The target was a BLUF domain-containing protein from Brevundimonas.

Target sequence: MLYRVIYAAEALGATGTSVLSLAQILGVSERNNARDEITSRMLIHAGQVLQAAEGQRGDLDRLQKRLMADPRLGDLRILSDRPIISRSFTETMGLRRLSRGVADAVLAGRPLWELSPSQAEALLDDSSQPLSAVA

Starting minibinder sequence: MNEEEFRRIFRELVGDEEIMEIIKETIEEFGEKLVEKILNQEELSPEEEAKLLKVLKKKLKKMGKDEDKAYELKYVLKFVIQEMNQ

Predicted starting complex, target first:
Amino acid sequence: MLYRVIYAAEALGATGTSVLSLAQILGVSERNNARDEITSRMLIHAGQVLQAAEGQRGDLDRLQKRLMADPRLGDLRILSDRPIISRSFTETMGLRRLSRGVADAVLAGRPLWELSPSQAEALLDDSSQPLSAVA
Amino acid sequence: MNEEEFRRIFRELVGDEEIMEIIKETIEEFGEKLVEKILNQEELSPEEEAKLLKVLKKKLKKMGKDEDKAYELKYVLKFVIQEMNQ
């Protein structure tokens, strides 16, 4: 049975200011997701990380343990954990960035962990990014 | 690309000379079109992502390094390119 879990965390590298630290988090995560058949998308904004991951329960549980143990991430929170019928993501790690307009409209200064599960999914889903349409 | 600025920024952000050369060579091989997409913060296609990983893995293998580092180096490459636009 497939699940989708949405995590929010603080990137402690943002407080220590290390681009290399972030690249290591992303690279290790992508490699492990490829091995474990996890598809995912990640959004990084203002030192905060939002990640949705799709896969089998055992694989997602291992991912969660890796995230909880990573000293470069703090305050890990689960915003949503639910069964799904099929994957929405094709990427093993799809990095997303918020445009200034989307950030202002959706967040209005709030942190990522205050998003509802549906708001978090909308931000991570290409097919439902109405404010990022190209003119 | 201003090579002196690239080397200065790269040393400041990463500090590994072997990795610096791999990234520099990959940028030159990858091509201006894809570099421009990264500068404009545009998403690469799955095909372009796979090609970037292939190039990085090949260069790592040639230097006797772990090919799985290609995943990290892909993000280093993207971040360094974006920093040069500053």

All structures and outcomes described here were computed predictions, not measurements.

The first mutant put aspartate in place of the binder's Phe79, which seemed to hurt predicted binding severely. From helix 5, the phenylalanine had rested against the target's Val19, Leu22, Ala23, Leu26 and Leu95. With aspartate, the binder could not be placed reliably, probably because a short, charged side chain was a poor match for that hydrophobic patch. Phe79 stayed.

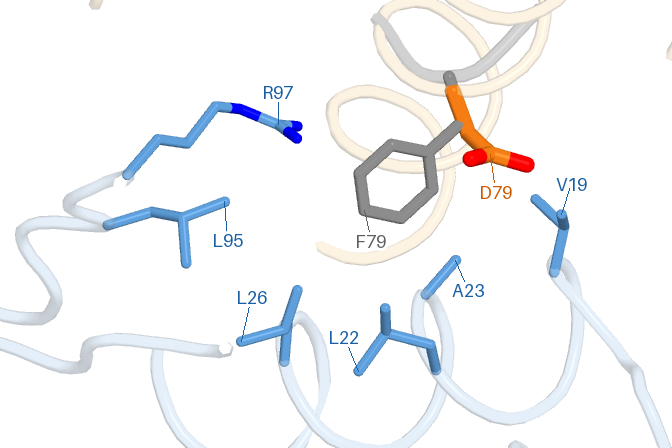
Aspartate (orange) in place of Phe79 (gray), laid onto the earlier pose, with target residues in blue, including Val19, Leu26 and Leu95. The close-ups each come from a single predicted structure, whose polar contacts are dashed; the discussion ignores those that don't recur across predictions.

The next mutant combined glutamine in place of Glu43, phenylalanine in place of Leu53 and aspartate in place of Tyr75. What these did to modelled binding was weaken it greatly. Glu43, in a loop, had formed a salt bridge with target Arg96, while Leu53 in helix 4 had only grazed target Glu30. Tyr75 in helix 5 had covered the target's Ala23, Leu26 and Gly27 and hydrogen-bonded to its Glu30. No dependable complex emerged, and the set was dropped with no single change identifiable as the cause.

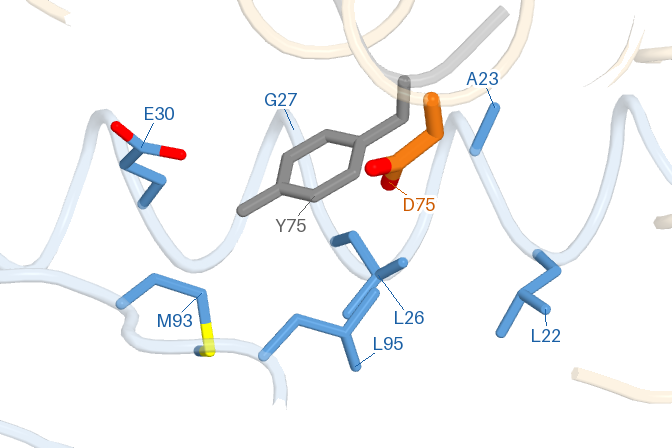
Aspartate in place of Tyr75, laid onto the earlier pose near target Ala23, Leu26, Gly27 and Glu30.

With glutamine in place of Glu72, arginine in place of Val76 and glutamate in place of Gln82, the expected effect was much weaker binding. Along helix 5, Glu72 had touched target Gln24, Val76 had brushed target Leu20 and Ala23, and Gln82 had hydrogen-bonded to target Arg97. A bulky charge beside those nonpolar residues may have been unwelcome, but the changes came together and gave no trustworthy pose. None was kept.

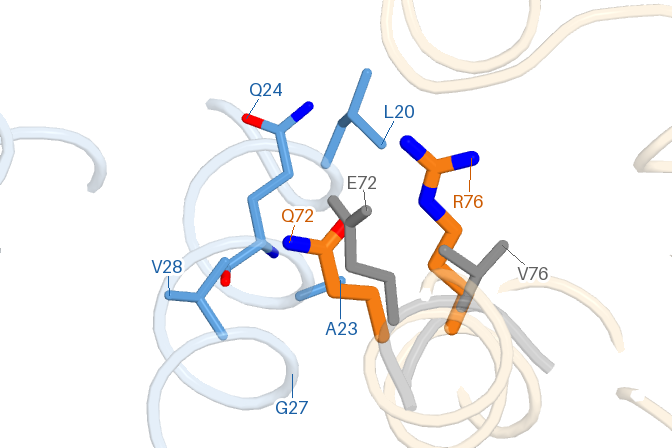
Glutamine in place of Glu72 and arginine in place of Val76, laid onto the earlier pose near target Leu20, Ala23 and Gln24.

The verdict on glutamine in place of Lys74 was sharply reduced predicted binding. This helix 5 lysine had formed a salt bridge with target Glu30, and its neutral replacement left the binder's placement uncertain. That suggested a need for positive charge here, and the starting design remained the running best.

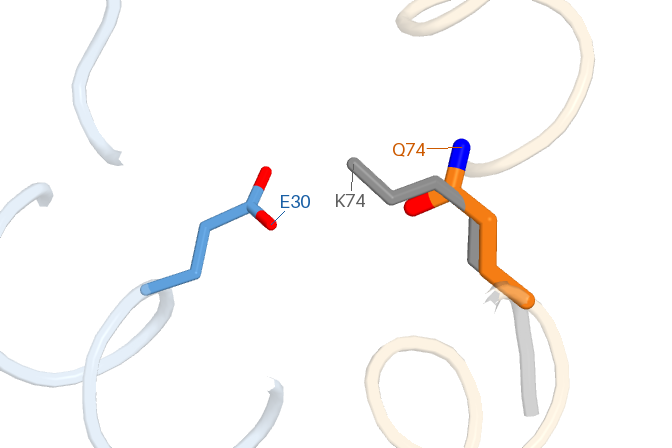
Glutamine in place of Lys74, laid onto the earlier pose beside target Glu30.

Introducing tyrosine in place of Glu43 was predicted to raise binding. The loop gave up its salt bridge with target Arg96, but the tyrosine hydrogen-bonded to that arginine and lay against both it and target Asp126. A broad ring with a polar tip apparently suited this surface better than a carboxylate. This mutant became the running best.

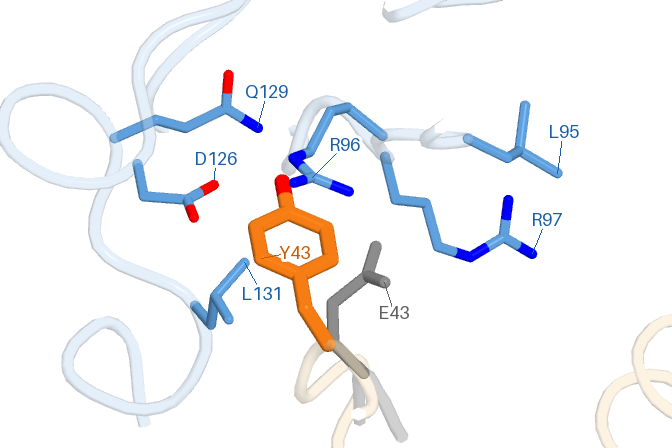
Tyrosine in place of Glu43, with target Arg96, Asp126 and their neighbours.

With arginine in place of Glu72, computed affinity roughly matched the running best. The arginine kept contact with target Ala23 and Gln24 and also reached target Leu20. Elsewhere, binder Gln41 gained hydrogen bonds to target Arg96 and Arg97, and binder Tyr43 met target Arg41. These additions brought no clear benefit, though the position evidently tolerated either charge. Glu72 was retained.

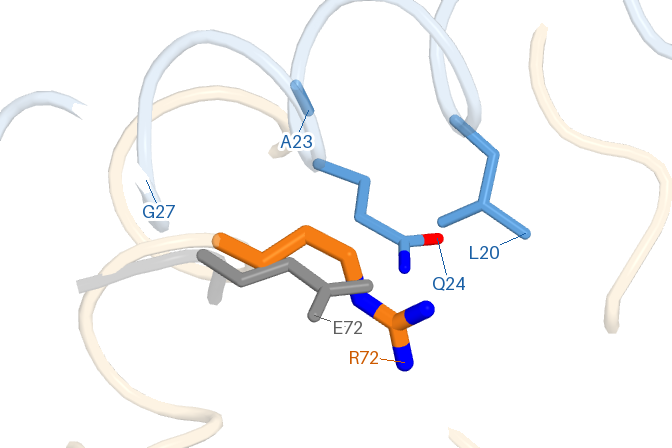
Arginine in place of Glu72, with target Leu20, Ala23 and Gln24.

Phenylalanine in place of Val14, glutamate in place of Tyr71 and valine in place of Gln82 together seemed to hurt modelled binding badly. Val14 in helix 1 had lightly touched target Val19 and Leu20, and Gln82 by now only skimmed target Arg97. Tyr71 in helix 5 had lain across target Gly27, Glu30 and Arg31. Trading that ring for an acid near Glu30 was one plausible problem, but no reliable pose was found and the changes could not be separated. All were discarded.

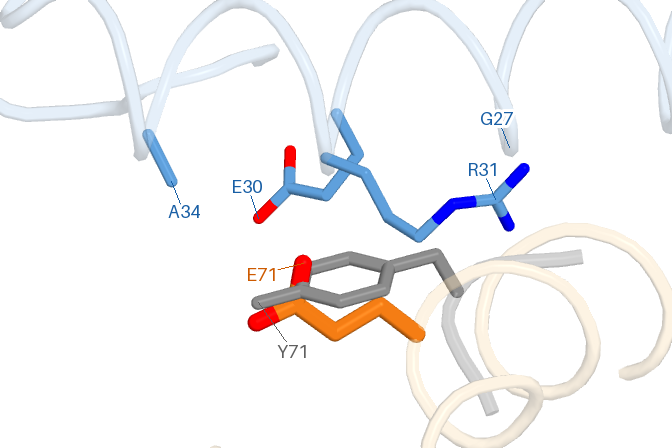
Glutamate in place of Tyr71, with target Gly27, Glu30 and Arg31.

What leucine in place of Tyr75 did to predicted binding was weaken it drastically. The tyrosine had spanned the target's Ala23, Leu26, Gly27, Glu30 and Leu95, with hydrogen bonds to Glu30 and the backbone of target Met93. Leucine yielded no convincing complex, so hydrophobicity alone appeared insufficient without the ring's shape or its hydroxyl. Tyr75 stayed.

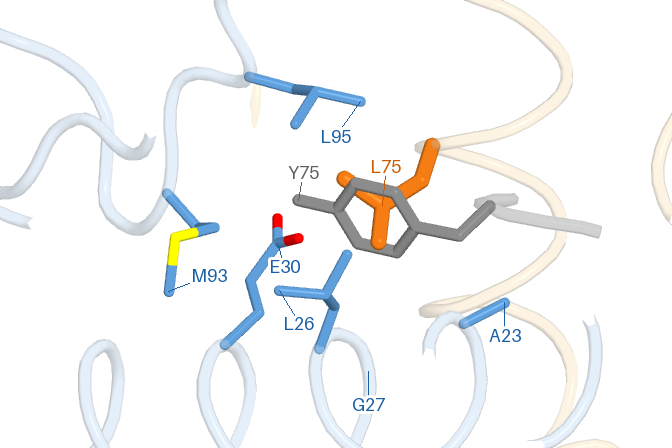
Leucine in place of Tyr75, with target Leu26, Glu30, Met93 and Leu95.

The expected effect of histidine in place of Phe79 was far weaker binding. Histidine touched only Val19 of the target's hydrophobic patch. Binder Gln41 also lost its contact with target Arg97, and binder Tyr75 its hydrogen bond to the backbone of target Met93. As with aspartate, a smaller, more polar side chain seemed unable to fill this site, and the change was rejected.

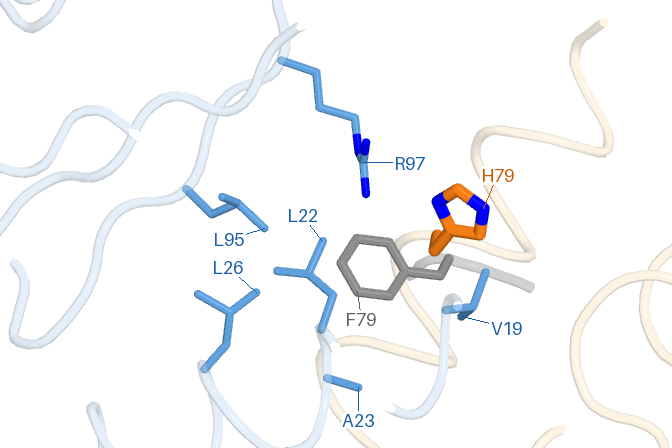
Histidine in place of Phe79, with target Val19, Leu22, Ala23, Leu26 and Leu95.

For methionine in place of Gln82, the computed verdict was improved binding. Where glutamine had hardly reached target Arg97, methionine settled against both it and target Leu95, plausibly because a flexible, nonpolar chain could extend the hydrophobic contact. Binder Gln41 exchanged its packing on Arg97 for hydrogen bonds to target Arg96 and Arg97, and binder Tyr43 reached target Arg41. Met82 joined Tyr43 in the running best.

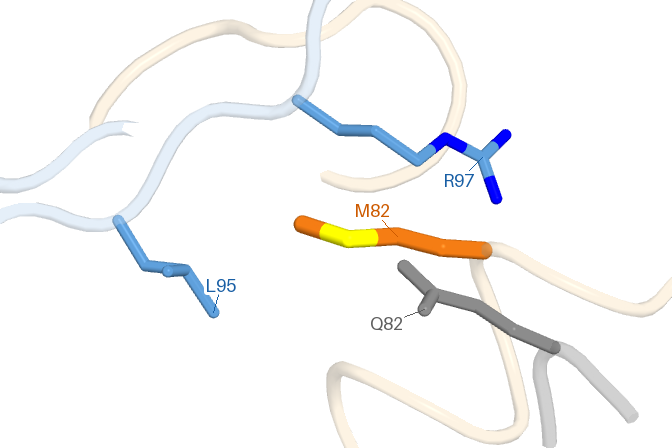
Methionine in place of Gln82, with target Leu95 and Arg97.

Introducing lysine in place of Tyr43, phenylalanine in place of Tyr75 and glutamate in place of Met82 lowered predicted binding steeply. Lys43 formed a salt bridge with target Glu91 but gave up the tyrosine's contacts with target Arg41, Gly94, Arg96, Leu124 and Asp126. Phe75 held only target Ala23, Leu26 and Gly27, while Glu82 paired with target Arg97 and left target Leu95. The new salt bridges apparently could not offset the combined loss of packing, and the running best stood.

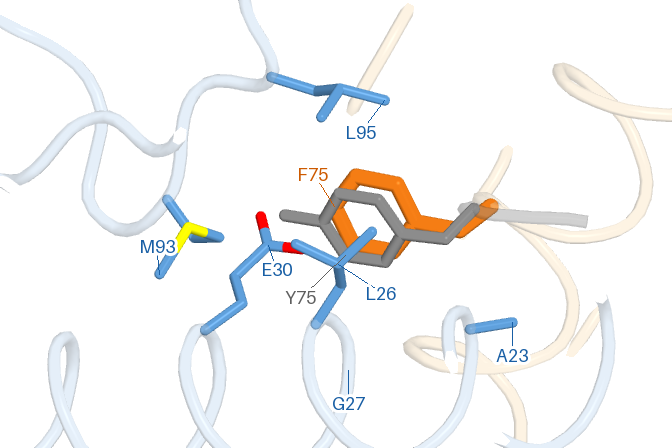
Phenylalanine in place of Tyr75, with target Ala23, Leu26, Gly27 and Glu30.

With histidine in place of Lys78, in helix 5, modelled affinity decreased relative to the running best. Histidine sat against target Leu95, which lysine had scarcely touched, but binder Met82 lost its own contact there. At target Arg96, binder Tyr43 gained a hydrogen bond while the backbone of binder Gln41 lost one. The ring may have competed with methionine for the same surface, and Lys78 was kept.

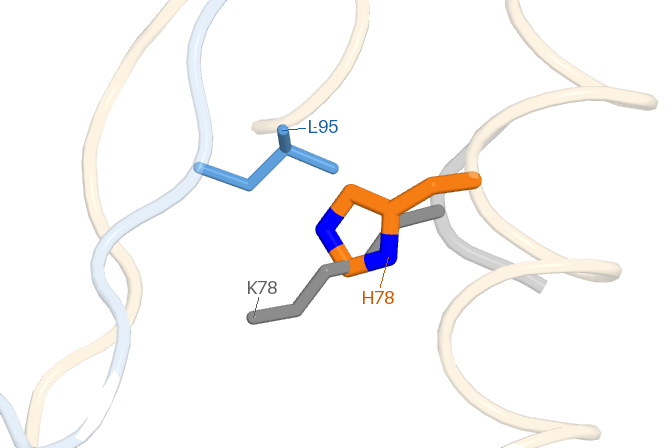
Histidine in place of Lys78, beside target Leu95.

Phenylalanine in place of Tyr71 seemed not to matter for predicted binding. Both rings covered target Gly27, Glu30 and Arg31, which implied that the hydroxyl contributed little. The running best kept its tyrosine.

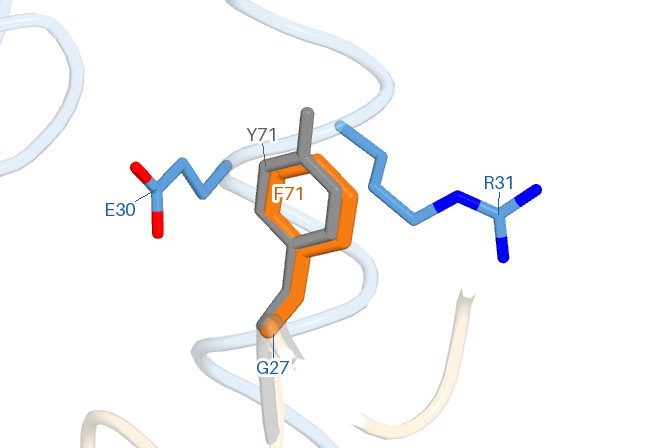
Phenylalanine in place of Tyr71, with target Gly27, Glu30 and Arg31.

What phenylalanine in place of Tyr75 did on its own was leave computed binding about as it was. The hydrogen bonds to target Glu30 and Met93 disappeared, but all the packing survived. Set beside the leucine result, this pointed to the aromatic ring as the important feature. It also suggested that the earlier loss with Lys43 and Glu82 had depended on one or both of those changes. Tyr75 was carried forward.

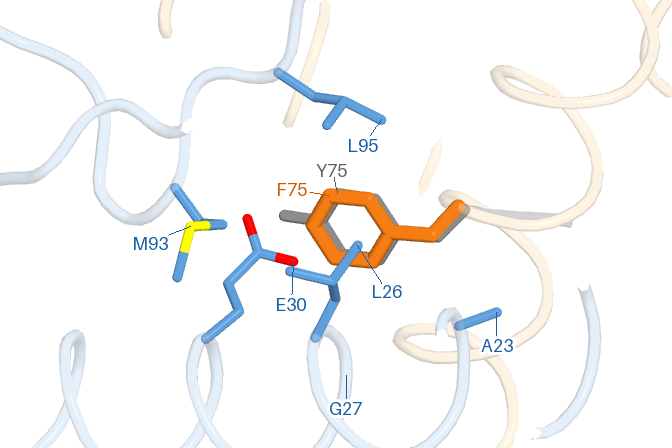
Phenylalanine in place of Tyr75, with target Leu26, Glu30, Met93 and Leu95.

The expected effect of arginine in place of Lys74, phenylalanine in place of Tyr75 and tyrosine in place of Phe79 was much weaker binding. No credible pose remained. Since Phe75 alone had been tolerated, suspicion fell on the other changes or on the combination. Arginine might have altered the geometry of the salt bridge with target Glu30, or Tyr79 might have pushed a hydroxyl into the hydrophobic patch, which now included target Ile44. The mutant was set aside.

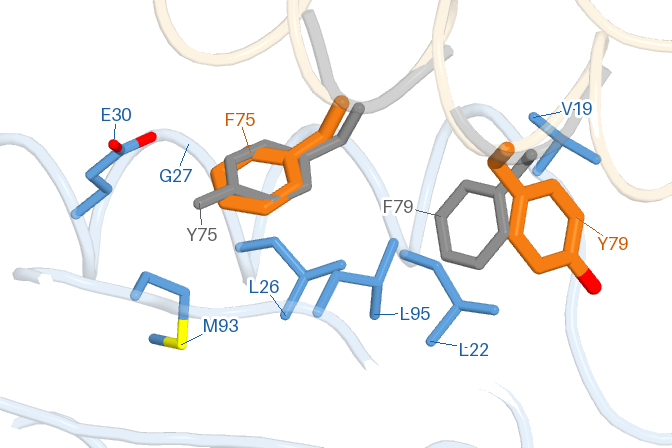
Phenylalanine in place of Tyr75 and tyrosine in place of Phe79, with target Val19, Leu22, Leu26 and Glu30.

The verdict on isoleucine in place of Val14, glutamate in place of Asp68 and tryptophan in place of Tyr71 was improved predicted binding. Ile14 added target Val19 to valine's contact with target Leu20. Glu68, in helix 5, kept the salt bridge with target Arg31 but no longer packed against it, and Trp71 covered the same residues as tyrosine. Binder Gln41 gained packing on target Arg96 and Arg97. Larger side chains of similar chemistry may have fitted more snugly, though none could be credited individually. All three entered the running best.

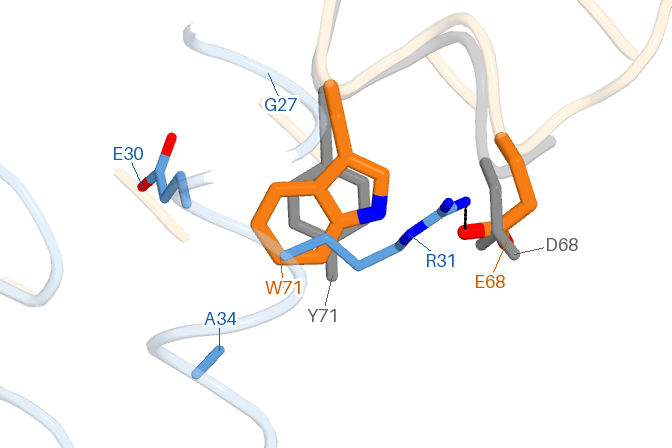
Tryptophan in place of Tyr71 and glutamate in place of Asp68, with target Gly27, Glu30, Arg31 and Ala34.

Introducing glutamate in place of Tyr43 lowered modelled binding by a wide margin. The ring had contacted target Arg41, Glu91, Gly94, Arg96 and Leu124, hydrogen-bonding to the backbone of the last. Glutamate made a salt bridge with target Arg41 and a hydrogen bond to target Thr90, but sat near the like charge of Glu91. Lost packing and repulsion probably outweighed those gains, and Tyr43 stayed.

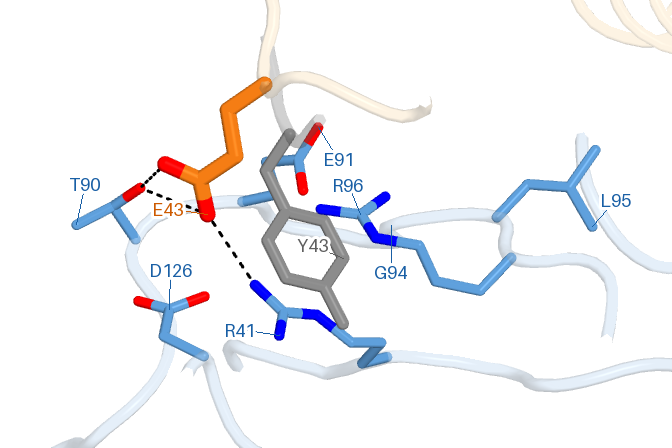
Glutamate in place of Tyr43, with target Arg41, Thr90, Glu91 and Arg96.

With phenylalanine in place of Gln41, tyrosine in place of Trp71 and phenylalanine in place of Tyr75, predicted affinity fell below the running best. In the binder's loop, Phe41 kept its backbone hydrogen bond to target Arg96 and lay along target Arg97, Leu98 and Ser99, but lacked glutamine's bond to the Arg97 backbone. The rings at binder positions 71 and 75 kept their packing partners, although Phe75 lost the hydroxyl's hydrogen bonds. Given its earlier tolerance, the other changes were likelier causes. None was adopted.

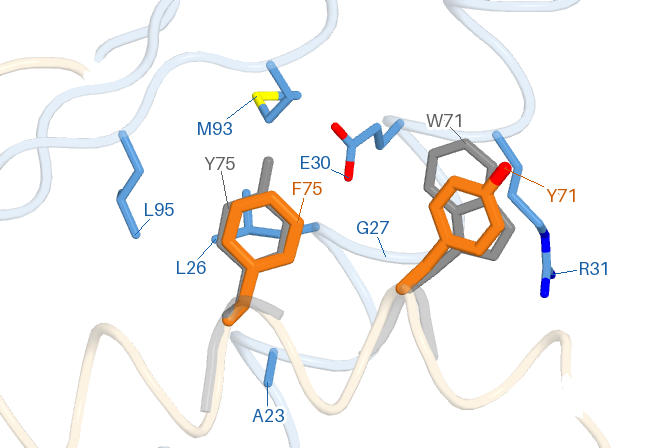
Phenylalanine in place of Tyr75 and tyrosine in place of Trp71, with target Gly27, Glu30, Arg31 and Met93.

Tryptophan in place of Gln41, phenylalanine in place of Tyr43 and aspartate in place of Leu44, all in the binder's loop, seemed to hurt computed binding greatly. Trp41 lay against target Leu95, Arg96 and Arg97 without glutamine's hydrogen bonds, and Phe43 only grazed Leu95 and Arg96. Leu44 had brushed target Glu91, whereas Asp44 found no lasting partner. Binder Tyr75 also lost target Met93, and binder Lys78 lost target Leu95, hinting that the combined disturbance had spread to helix 5. The running best was unchanged.

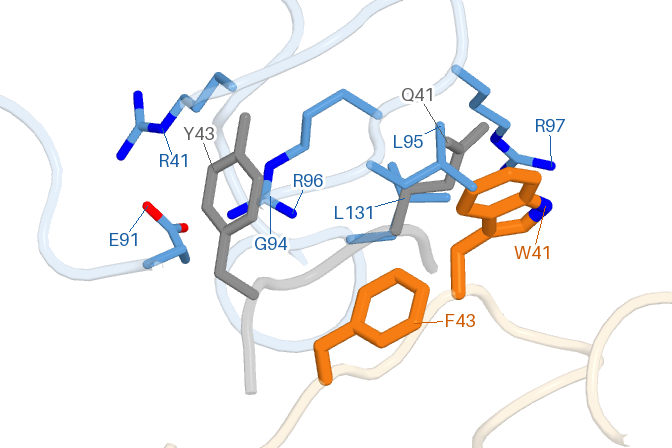
Phenylalanine in place of Tyr43 and tryptophan in place of Gln41, with target Glu91, Leu95, Arg96 and Arg97.

The best design overall carried Ile14, Tyr43, Glu68, Trp71 and Met82. It had a confidently modelled interface and was predicted to bind far better than the starting design.

Final sequence: MNEEEFRRIFRELIGDEEIMEIIKETIEEFGEKLVEKILNQEYLSPEEEAKLLKVLKKKLKKMGKDEEKAWELKYVLKFVIMEMNQ

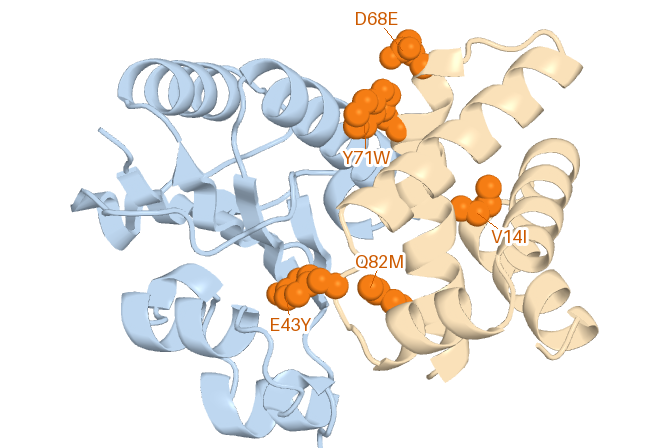
The whole final complex, with the target pale blue, the binder pale orange and side chains that differ from the start as orange spheres.

The predictions favored a binder anchored by helix 5. Its core was Phe79 on the target's hydrophobic patch around Leu22, Leu26 and Leu95, with tyrosine or phenylalanine at position 75 and Lys74 paired with target Glu30. Around these, they favored methionine at 82 against target Leu95 and Arg97, and an aromatic ring at 71 over target Gly27, Glu30 and Arg31. Trp71, Ile14 and Glu68 were supported only as a group, while position 72 accepted either charge. In the binder's loop, Tyr43 was clearly preferred to glutamate, and Gln41 appeared worth keeping for its hydrogen bonds to the target strand, although it was never changed alone.

The predictions disfavored polar replacements at binder position 79, leucine at 75, loss of the charge at 74, histidine at 78 and wholesale remodelling of the loop. Exchanging broad packing for new salt bridges did not improve modelled binding.